Designing a nanobody against a SnoaL-like protein

The target, a SnoaL-like domain-containing protein from Actinomycetes: MTDNTAHPRPDLPFDQRLQYLADRVEIQDLMVRYALGQDLHQAGDNGVLEQWDTVFAPEATVDYSAAGGPPLKDIHYRVLVDVMRGSDGSMSGLLKWQHFQGVSAVDVDGDTAVARTQHLHTHKGGLDGQGWNLIETGFFVDRLVRRPEGWRIVHRTLEIIWMDSFPTV

The starting nanobody, numbered straight along the chain rather than by an antibody scheme: EVQLVESGGGLVQPGGSLRLSCAASGFYFSVNYMSWVRQAPGKGLEWVATISPDGDSTDYVDSVKGRFTISRDNAKKSLYLQMNSLRAEDTAVYYCAKTYGPSREITSRGQGTLVTVSS

Backbone model:
Amino acid sequence: MTDNTAHPRPDLPFDQRLQYLADRVEIQDLMVRYALGQDLHQAGDNGVLEQWDTVFAPEATVDYSAAGGPPLKDIHYRVLVDVMRGSDGSMSGLLKWQHFQGVSAVDVDGDTAVARTQHLHTHKGGLDGQGWNLIETGFFVDRLVRRPEGWRIVHRTLEIIWMDSFPTV
Amino acid sequence: EVQLVESGGGLVQPGGSLRLSCAASGFYFSVNYMSWVRQAPGKGLEWVATISPDGDSTDYVDSVKGRFTISRDNAKKSLYLQMNSLRAEDTAVYYCAKTYGPSREITSRGQGTLVTVSS
């Protein structure tokens, strides 16, 4: 299997190219639903799983150890939600956030796929008018499978290129 | 509910040492950045030090570099600040804080412990 995440799409017969295009579009929609799971649910709204249960396979795991070290390596995605959200989560006390994602480089091989997606995450502090904001850049690296209900992520790795913070104005 | 309880403050002479402790509960301690912040009489909050979740990355305000050491014990859910070569200007209420990522954004803090440095 050739890794197409950085290369042109495979040269396939026309009917197979149509299916490949449809798969790529569905996978892009998946990446958007992940971001909406965070961004439609701001402080006080912990409904992330409304979107994420349609993004991740039921058994899916994530590796967010780049952000939180070994305790966040290969955990269930619902454990990640518990760690991040709610009154006891790491994001509790933040004012607003936004999770921009770029167009994914996707390689589909039958019923499996891999994807690499650039991310730009922003988190605004300062509920009391003072605080700090965080900007984080990097990639998501995903393994996906086709299921009866559509494509689903079975494993997501967070990679961080750089992070920096600055005072709230 | 996040709970942070500081201890170890007190009265000490200039040049002395103190070790502050913070007992944490009600959140996933080992995956959060933790910080010490302080408030001198009549002043705003000043960030003092931050430590990454695994303890491998630390950062300090310039005025305490070389004198203060932040550390953590994830098994005991505890945060520490070793303060050496104390100066009168270190007098403050010291707070244990849960901070967001490597930023100085305080998402929760305790009630603090008073450190007084006086001859």
């Amino acid at each position: 299997m050739t890794d197409n995440t950085a290369h042109p799409r495979p040269d396939l017969p026309f009917d197979q190219r149509l299916q490949y295009l449809a798969d790529r579009v569905e996978i892009q929609d998946l990446m958007v639903r992940y971001a909406l799971g965070q961004d439609l649910h701001q402080a006080g709204d912990n409904g992330v799983l409304e979107q994420w249960d349609t993004v991740f396979a039921p058994e899916a795991t994530v590796d967010y150890s780049a952000a939180g070290g070994p305790p966040l390596k290969d955990i269930h995605y619902r454990v990640l939600v518990d760690v991040m959200r709610g009154s006891d989560g790491s994001m509790s006390g933040l004012l607003k956030w936004q999770h921009f994602q770029g167009v994914s480089a996707v390689d589909v091989d039958g019923d499996t796929a891999v994807a690499r997606t650039q991310h730009l995450h922003t988190h605004k502090g300062g509920l009391d008018g003072q605080g700090w904001n965080l900007i984080e850049t990097g990639f998501f690296v995903d393994r996906l499978v086709r299921r009866p209900e559509g494509w689903r992520i079975v494993h997501r790795t967070l990679e961080i290129i750089w992070m920096d913070s600055f005072p709230t104005v | 509910e996040v709970q942070l309880v500081e201890s170890g403050g007190g009265l000490v002479q200039p040049g002395g040492s103190l070790r502050l402790s913070c007992a944490a509960s009600g959140f996933y301690f080992s995956v959060n950045y933790m910080s010490w912040v302080r408030q001198a009489p009549g002043k705003g909050l000043e960030w003092v030090a931050t430590i990454s979740p695994d303890g491998d990355s630390t950062d300090y305000v310039d005025s305490v570099k070389g004198r203060f050491t932040i550390s953590r014990d994830n098994a005991k859910k505890s945060l520490y600040l070793q303060m050496n070569s104390l100066r009168a200007e270190d007098t403050a209420v010291y707070y244990c804080a849960k901070t967001y990522g490597p930023s100085r954004e305080i998402t929760s803090r305790g009630q603090g412990t008073l450190v007084t440095v006086s001859s």

Every gain, loss and tie below, like every structure, is a computational estimate rather than a measurement.

Step 1. The binder takes Y28→R + P102→R + E105→Q. In CDR1, Y28 lies against the target's D82 and V83. In CDR3, P102 meets the target's L134 and M163, while E105 touches G125 and W132 and hydrogen-bonds to the backbone of G126 and W132. Compared with the starting nanobody, this variant shows a gain in predicted affinity and becomes the parent sequence. R28 forms a salt bridge with target D82 and a backbone hydrogen bond with D88, R102 stays against M163, and Q105 sits beside W132 and hydrogen-bonds to S165. The whole binder shifts too: its Y33, D54 and K98 reach the target's G68, P70 and S92 respectively, while its E1 leaves D88 and its V31 leaves P71 and L72. A positive charge near the target's aspartates plausibly helps, but no single swap can take the credit.

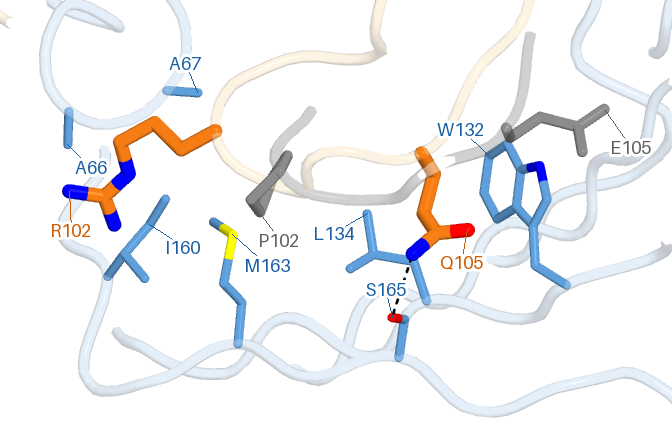
E105→Q and P102→R near target W132, L134, M163 and S165, with old side chains in gray, new ones in orange and target residues in blue. In every panel, a dashed line is a polar contact in that particular model; the text counts only contacts that most of the models share.

Step 2. Y33→F removes the hydroxyl from a CDR1 tyrosine that rests on the target's G68. This conservative swap leaves predicted binding about as it is, and the parent sequence stays. F33 still covers G68, although binder R102 slips away from target M163. The ring seems sufficient for this contact, with the hydroxyl adding little.

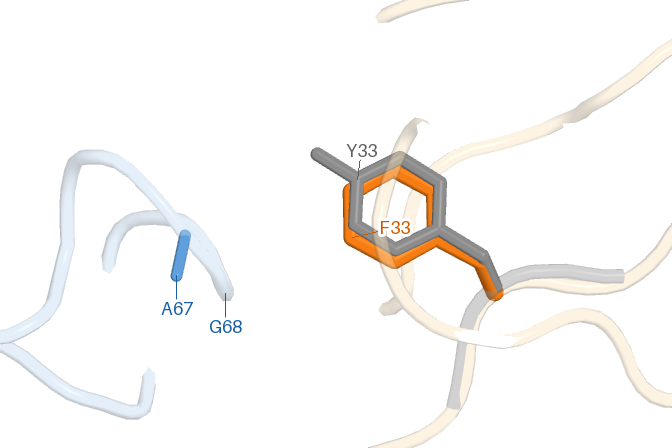
Y33→F beside target A67 and G68.

Step 3. S108→F puts a large aromatic ring at the end of CDR3, where serine only grazes the target's L127. The swap leaves modelled binding essentially unchanged and is not kept. F108 settles against the target's S92 and G93. These small loop residues probably offer little hydrophobic surface to reward a ring.

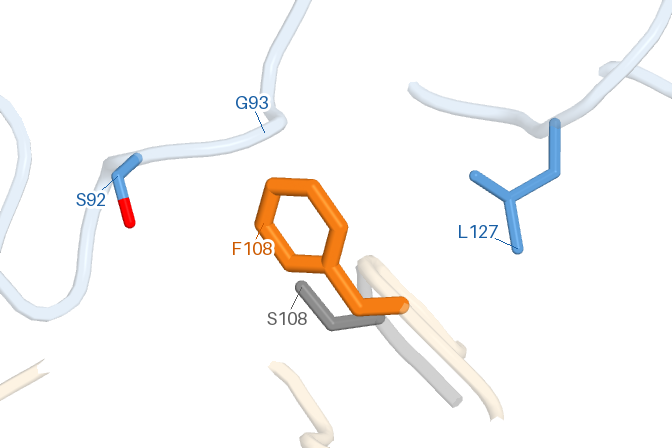
S108→F with target S92, G93 and L127.

Step 4. V31→E puts an acid in CDR1, replacing a valine that leans on the target's V83. The predicted consequence is weakened binding, so valine stays. The variant cannot be placed reliably on the target, leaving its contacts unknown. A likely cost is trading a hydrophobic contact for a charge that prefers water, near a target loop that is already acidic.

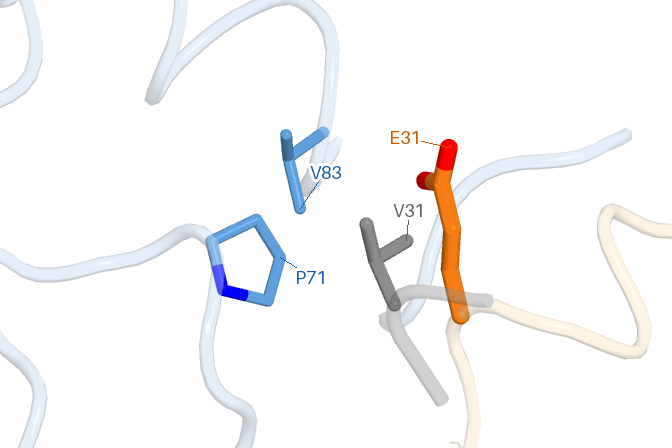
V31→E near target P71 and V83.

Step 5. S108→Y returns to the CDR3 serine that brushes the target's L127. Set against the parent sequence, the variant is predicted to be a roughly equivalent binder, and it is not carried forward. Y108 lies on the target's S92 and G93, as phenylalanine does, and adds a hydrogen bond to S92. That bond may merely replace one with water, which would explain how an extra contact can bring no clear benefit.

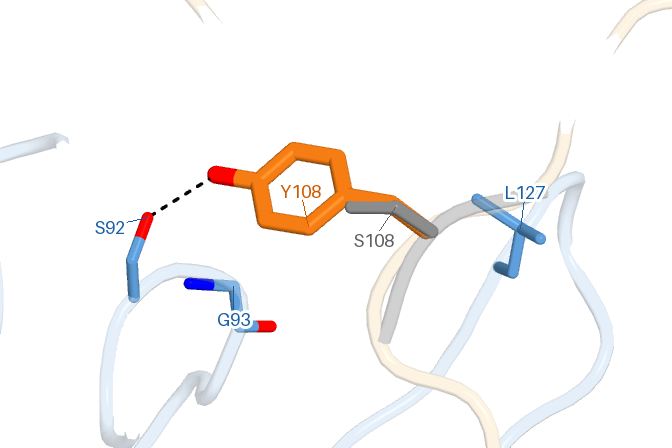
S108→Y with target S92, G93 and L127.

Step 6. R28→G + P53→A + Y100→L changes every CDR. Binder R28 pairs with the target's D82 and bonds to the backbone of D88, while P53 in CDR2 skims G68 and P71. Y100 in CDR3 nestles among the target's S90, M91, L94, H123 and L134 and hydrogen-bonds to H123. For this combination, computed binding is far lower, and the parent sequence stands. No dependable bound structure emerges. Glycine cannot make the salt bridge and leucine cannot make tyrosine's hydrogen bond, so either could contribute, but this step does not separate the swaps.

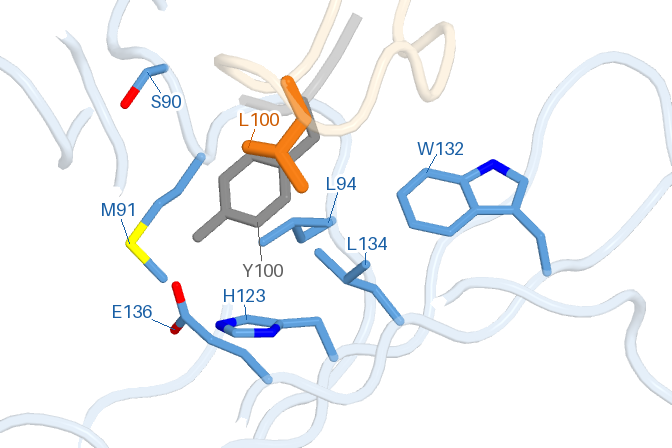
Y100→L among target S90, M91, L94, H123 and L134.

Step 7. Next comes R28→W + K98→S + Y100→I. Binder R28 engages the target's D82 and D88, K98 in CDR3 hydrogen-bonds to the side chain and backbone of S92, and Y100 occupies the pocket around H123. In comparison to the parent sequence, the binder carrying these swaps shows a large loss of predicted affinity and is dropped. Its position on the target is uncertain. The combination removes positive charges and several polar interactions at once, any of which might matter.

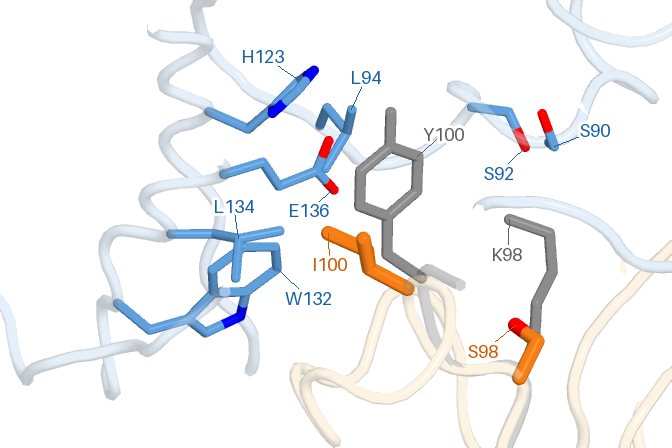
Y100→I and K98→S, with the variant laid onto the parent sequence's pose, near target S90, S92, L94, H123 and L134.

Step 8. G26→M + Y33→V + K98→L alters CDR1 and CDR3. Binder G26 makes glancing contact with the target's D88, Y33 covers G68, and K98 bonds to S92. These hydrophobic swaps greatly weaken modelled binding, and none is kept. There is no trustworthy pose to inspect. Leucine lacks the amine that lysine offers to S92, which is one candidate explanation, but losing the ring at 33 or glycine's flexibility at 26 could also hurt.

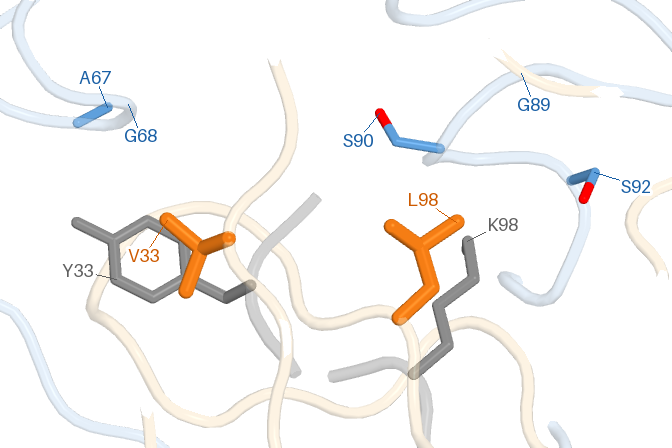
K98→L and Y33→V near target A67, G68, G89, S90 and S92.

Step 9. F27→N exchanges an aromatic CDR1 residue, only just in reach of the target's D88, for a small polar one. The swap strengthens predicted binding and joins the parent sequence. Position 27 now makes a backbone hydrogen bond to D88. Because that bond uses the main chain, asparagine may act indirectly, letting CDR1 settle more comfortably against the target loop.

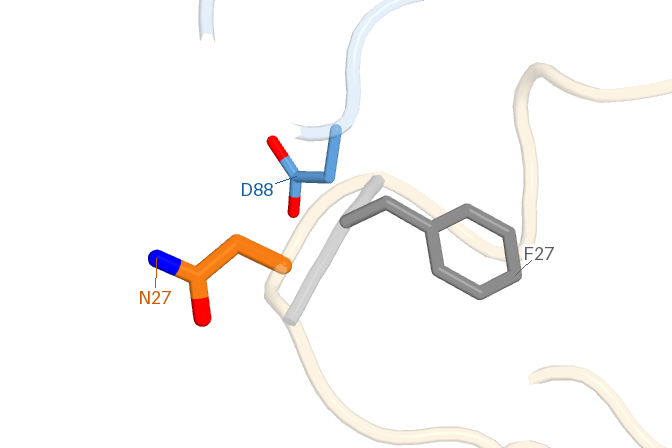
F27→N beside target D88, with the old binder laid onto the new pose.

Step 10. Y100→L now comes alone, replacing the CDR3 tyrosine that touches the target's S90, M91, L94 and L134 and hydrogen-bonds to H123. The computed consequence is greatly weakened binding, so tyrosine stays. L100 still reaches L94 and H123 and picks up W132, and binder P53 moves against target P71. However, the hydrogen bond is gone, along with the contacts to S90, M91 and L134. Hydrophobicity alone apparently does not satisfy this pocket, and this swap could account for much of the loss in step 6.

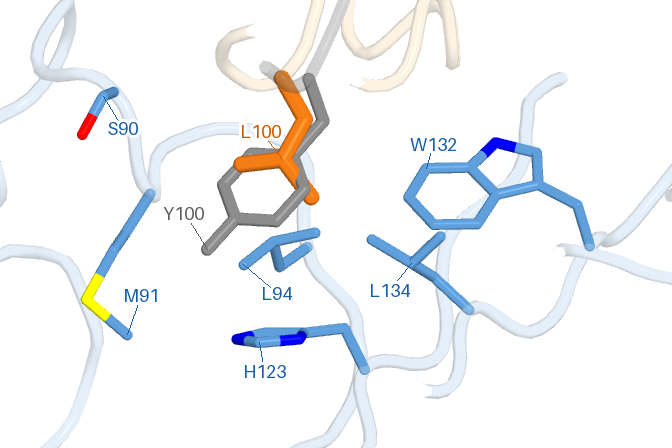
Y100→L with target S90, M91, L94, H123, W132 and L134.

Step 11. Y100→A cuts the same tyrosine, seated between the target's L94, H123 and L134, back to a methyl group. Set against the parent sequence, this variant is expected to be a far weaker binder and is discarded. Its bound arrangement is unresolved. Alanine presumably leaves most of the pocket empty and gives H123 no partner.

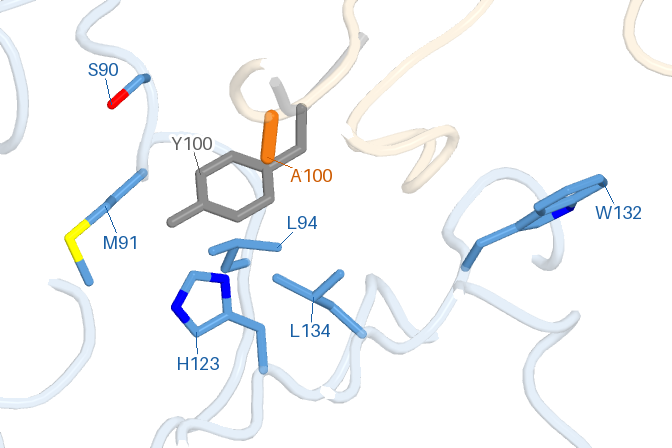
Y100→A among target M91, L94, H123, W132 and L134.

Step 12. V31→D brings a shorter acid than glutamate to the CDR1 position that touches the target's V83. For this swap, predicted binding is lower, and valine again stays. D31 loses V83 and only brushes target P70. Elsewhere, binder R28 gives up a hydrogen bond to the backbone of D82, and binder Y100 loses M91 and L94. New hydrogen bonds from the binder's F29, S103 and Q105 to the target's D88, S165 and H123 do not make up the difference. Together with step 4, this suggests that negative charge is a poor substitute for the nonpolar contact here.

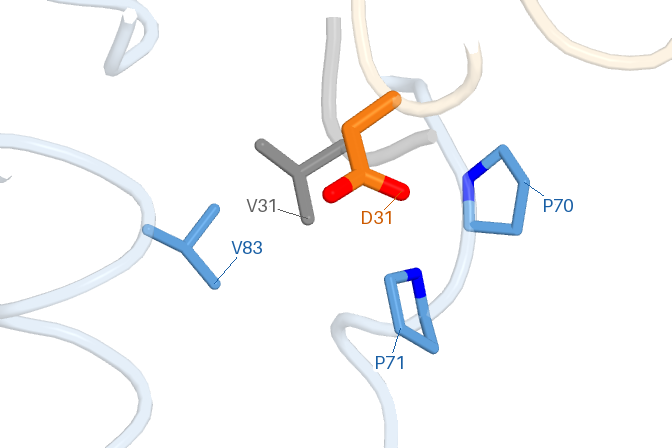
V31→D near target P70, P71 and V83.

Step 13. Y100→R places a long, positively charged side chain where the CDR3 tyrosine bonds to the target's H123 and contacts M91, L94 and L134. Compared with the parent sequence, the binder shows a large loss of modelled affinity, and the swap is rejected. No reliable placement is found. Arginine can donate hydrogen bonds, but burying its charge among methionine and leucines is probably costly, and its shape differs from tyrosine's.

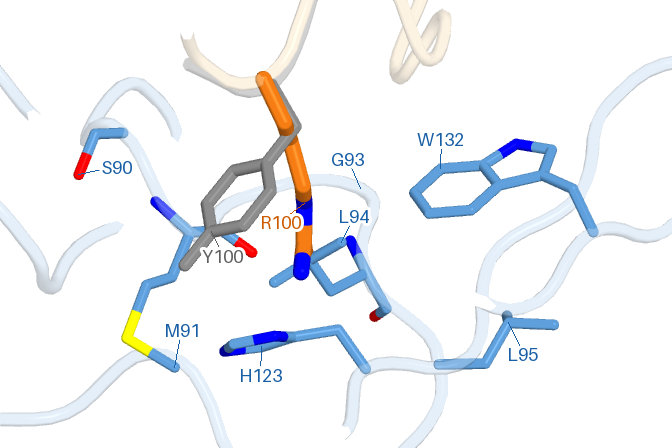
Y100→R, with the variant laid onto the parent sequence's pose, among target S90, M91, L94, H123 and W132.

Step 14. G101→F adds a ring to a CDR3 glycine that has only faint contact with the target's A67. This bulky swap leaves predicted binding about where it was and is not retained. F101 spreads across the target's A67, G68, L72 and S90. There seems to be room for a side chain, and the contacts do not explain why the added packing brings no gain.

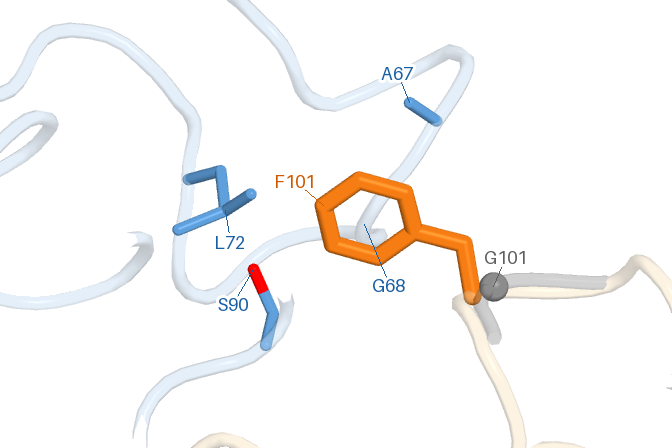
G101→F with target A67, G68, L72 and S90.

Step 15. Q105→Y + T107→Y + S108→M enlarges the far end of CDR3. Binder Q105 lies against the target's W132 and hydrogen-bonds to S165, T107 rests on G93, and S108 lightly touches L127. The combination sharply weakens computed binding, so the parent sequence stands. The structure is too uncertain to read new contacts from. Since position 108 tolerates large residues in steps 3 and 5, crowding at 105 or 107, or losing the bond to S165, seems a likelier cause, though none of these swaps is tested alone.

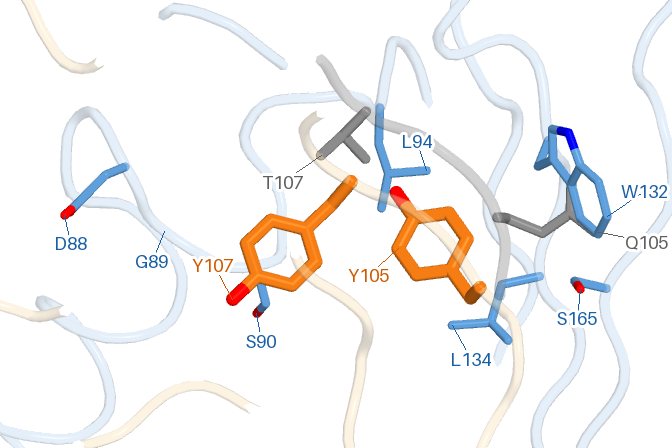
T107→Y and Q105→Y near target D88, S90, L94, W132 and S165.

Step 16. G101→I gives a branched hydrophobic side chain to the CDR3 glycine that skims the target's A67. The predicted consequence is strengthened binding, and the swap enters the parent sequence. I101 fits against the target's A67 and M163, and binder P53 comes to rest on target P71. Phenylalanine at this position reaches toward L72 and S90 instead of M163, so the benefit probably depends on shape and direction more than on bulk.

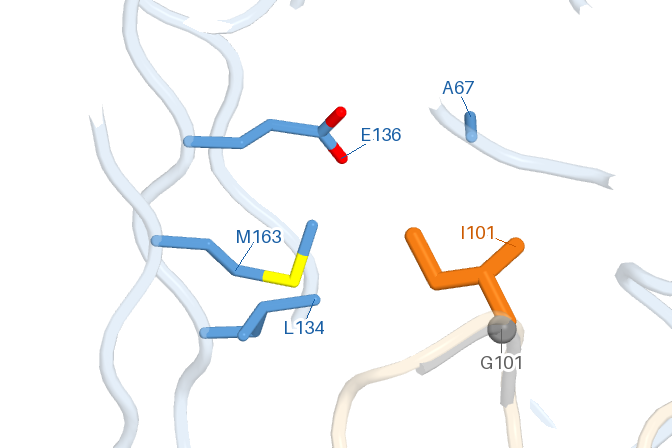
G101→I with target A67, L134, E136 and M163.

The best design overall carries F27→N + Y28→R + G101→I + P102→R + E105→Q. It is predicted to bind far better than the starting nanobody, with moderate confidence in the modelled interface.

Its sequence: EVQLVESGGGLVQPGGSLRLSCAASGNRFSVNYMSWVRQAPGKGLEWVATISPDGDSTDYVDSVKGRFTISRDNAKKSLYLQMNSLRAEDTAVYYCAKTYIRSRQITSRGQGTLVTVSS

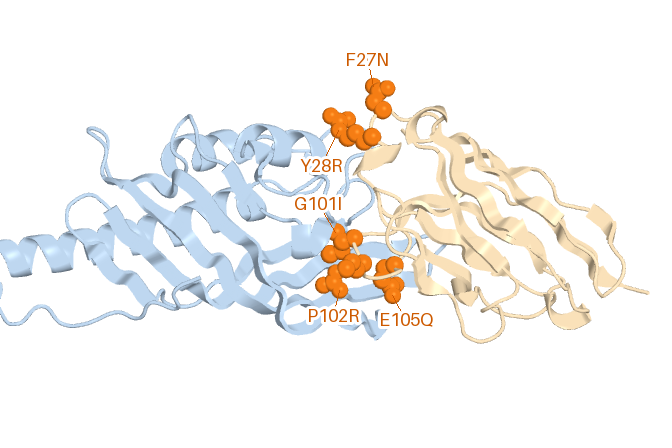
The whole final complex, with the target in pale blue, the binder in pale orange and the side chains that differ from the start as orange spheres.

Above all, the predictions favor tyrosine at binder position 100, filling the target pocket lined by M91, L94 and L134 and hydrogen-bonding to H123. Leucine, alanine and arginine each fare far worse there. Next door at 101, they favor a branched hydrophobic residue, isoleucine, reaching the target's A67 and M163.

In CDR1, they favor asparagine at 27 beside target D88 and a nonpolar valine at 31 against target V83. The best design also has arginine at 28 facing the target's D82 and D88, lysine at 98 bonding to S92, arginine at 102 bonding to the backbone of A66, and glutamine at 105 bonding to S165. These pairings make chemical sense, but their support comes only from combined swaps.

The changes to avoid are replacing Y100, putting an acid at 31, stripping several polar contacts together, and enlarging 105, 107 and 108 all at once. The hydroxyl at 33 and an added aromatic ring at 101 or 108 make little predicted difference.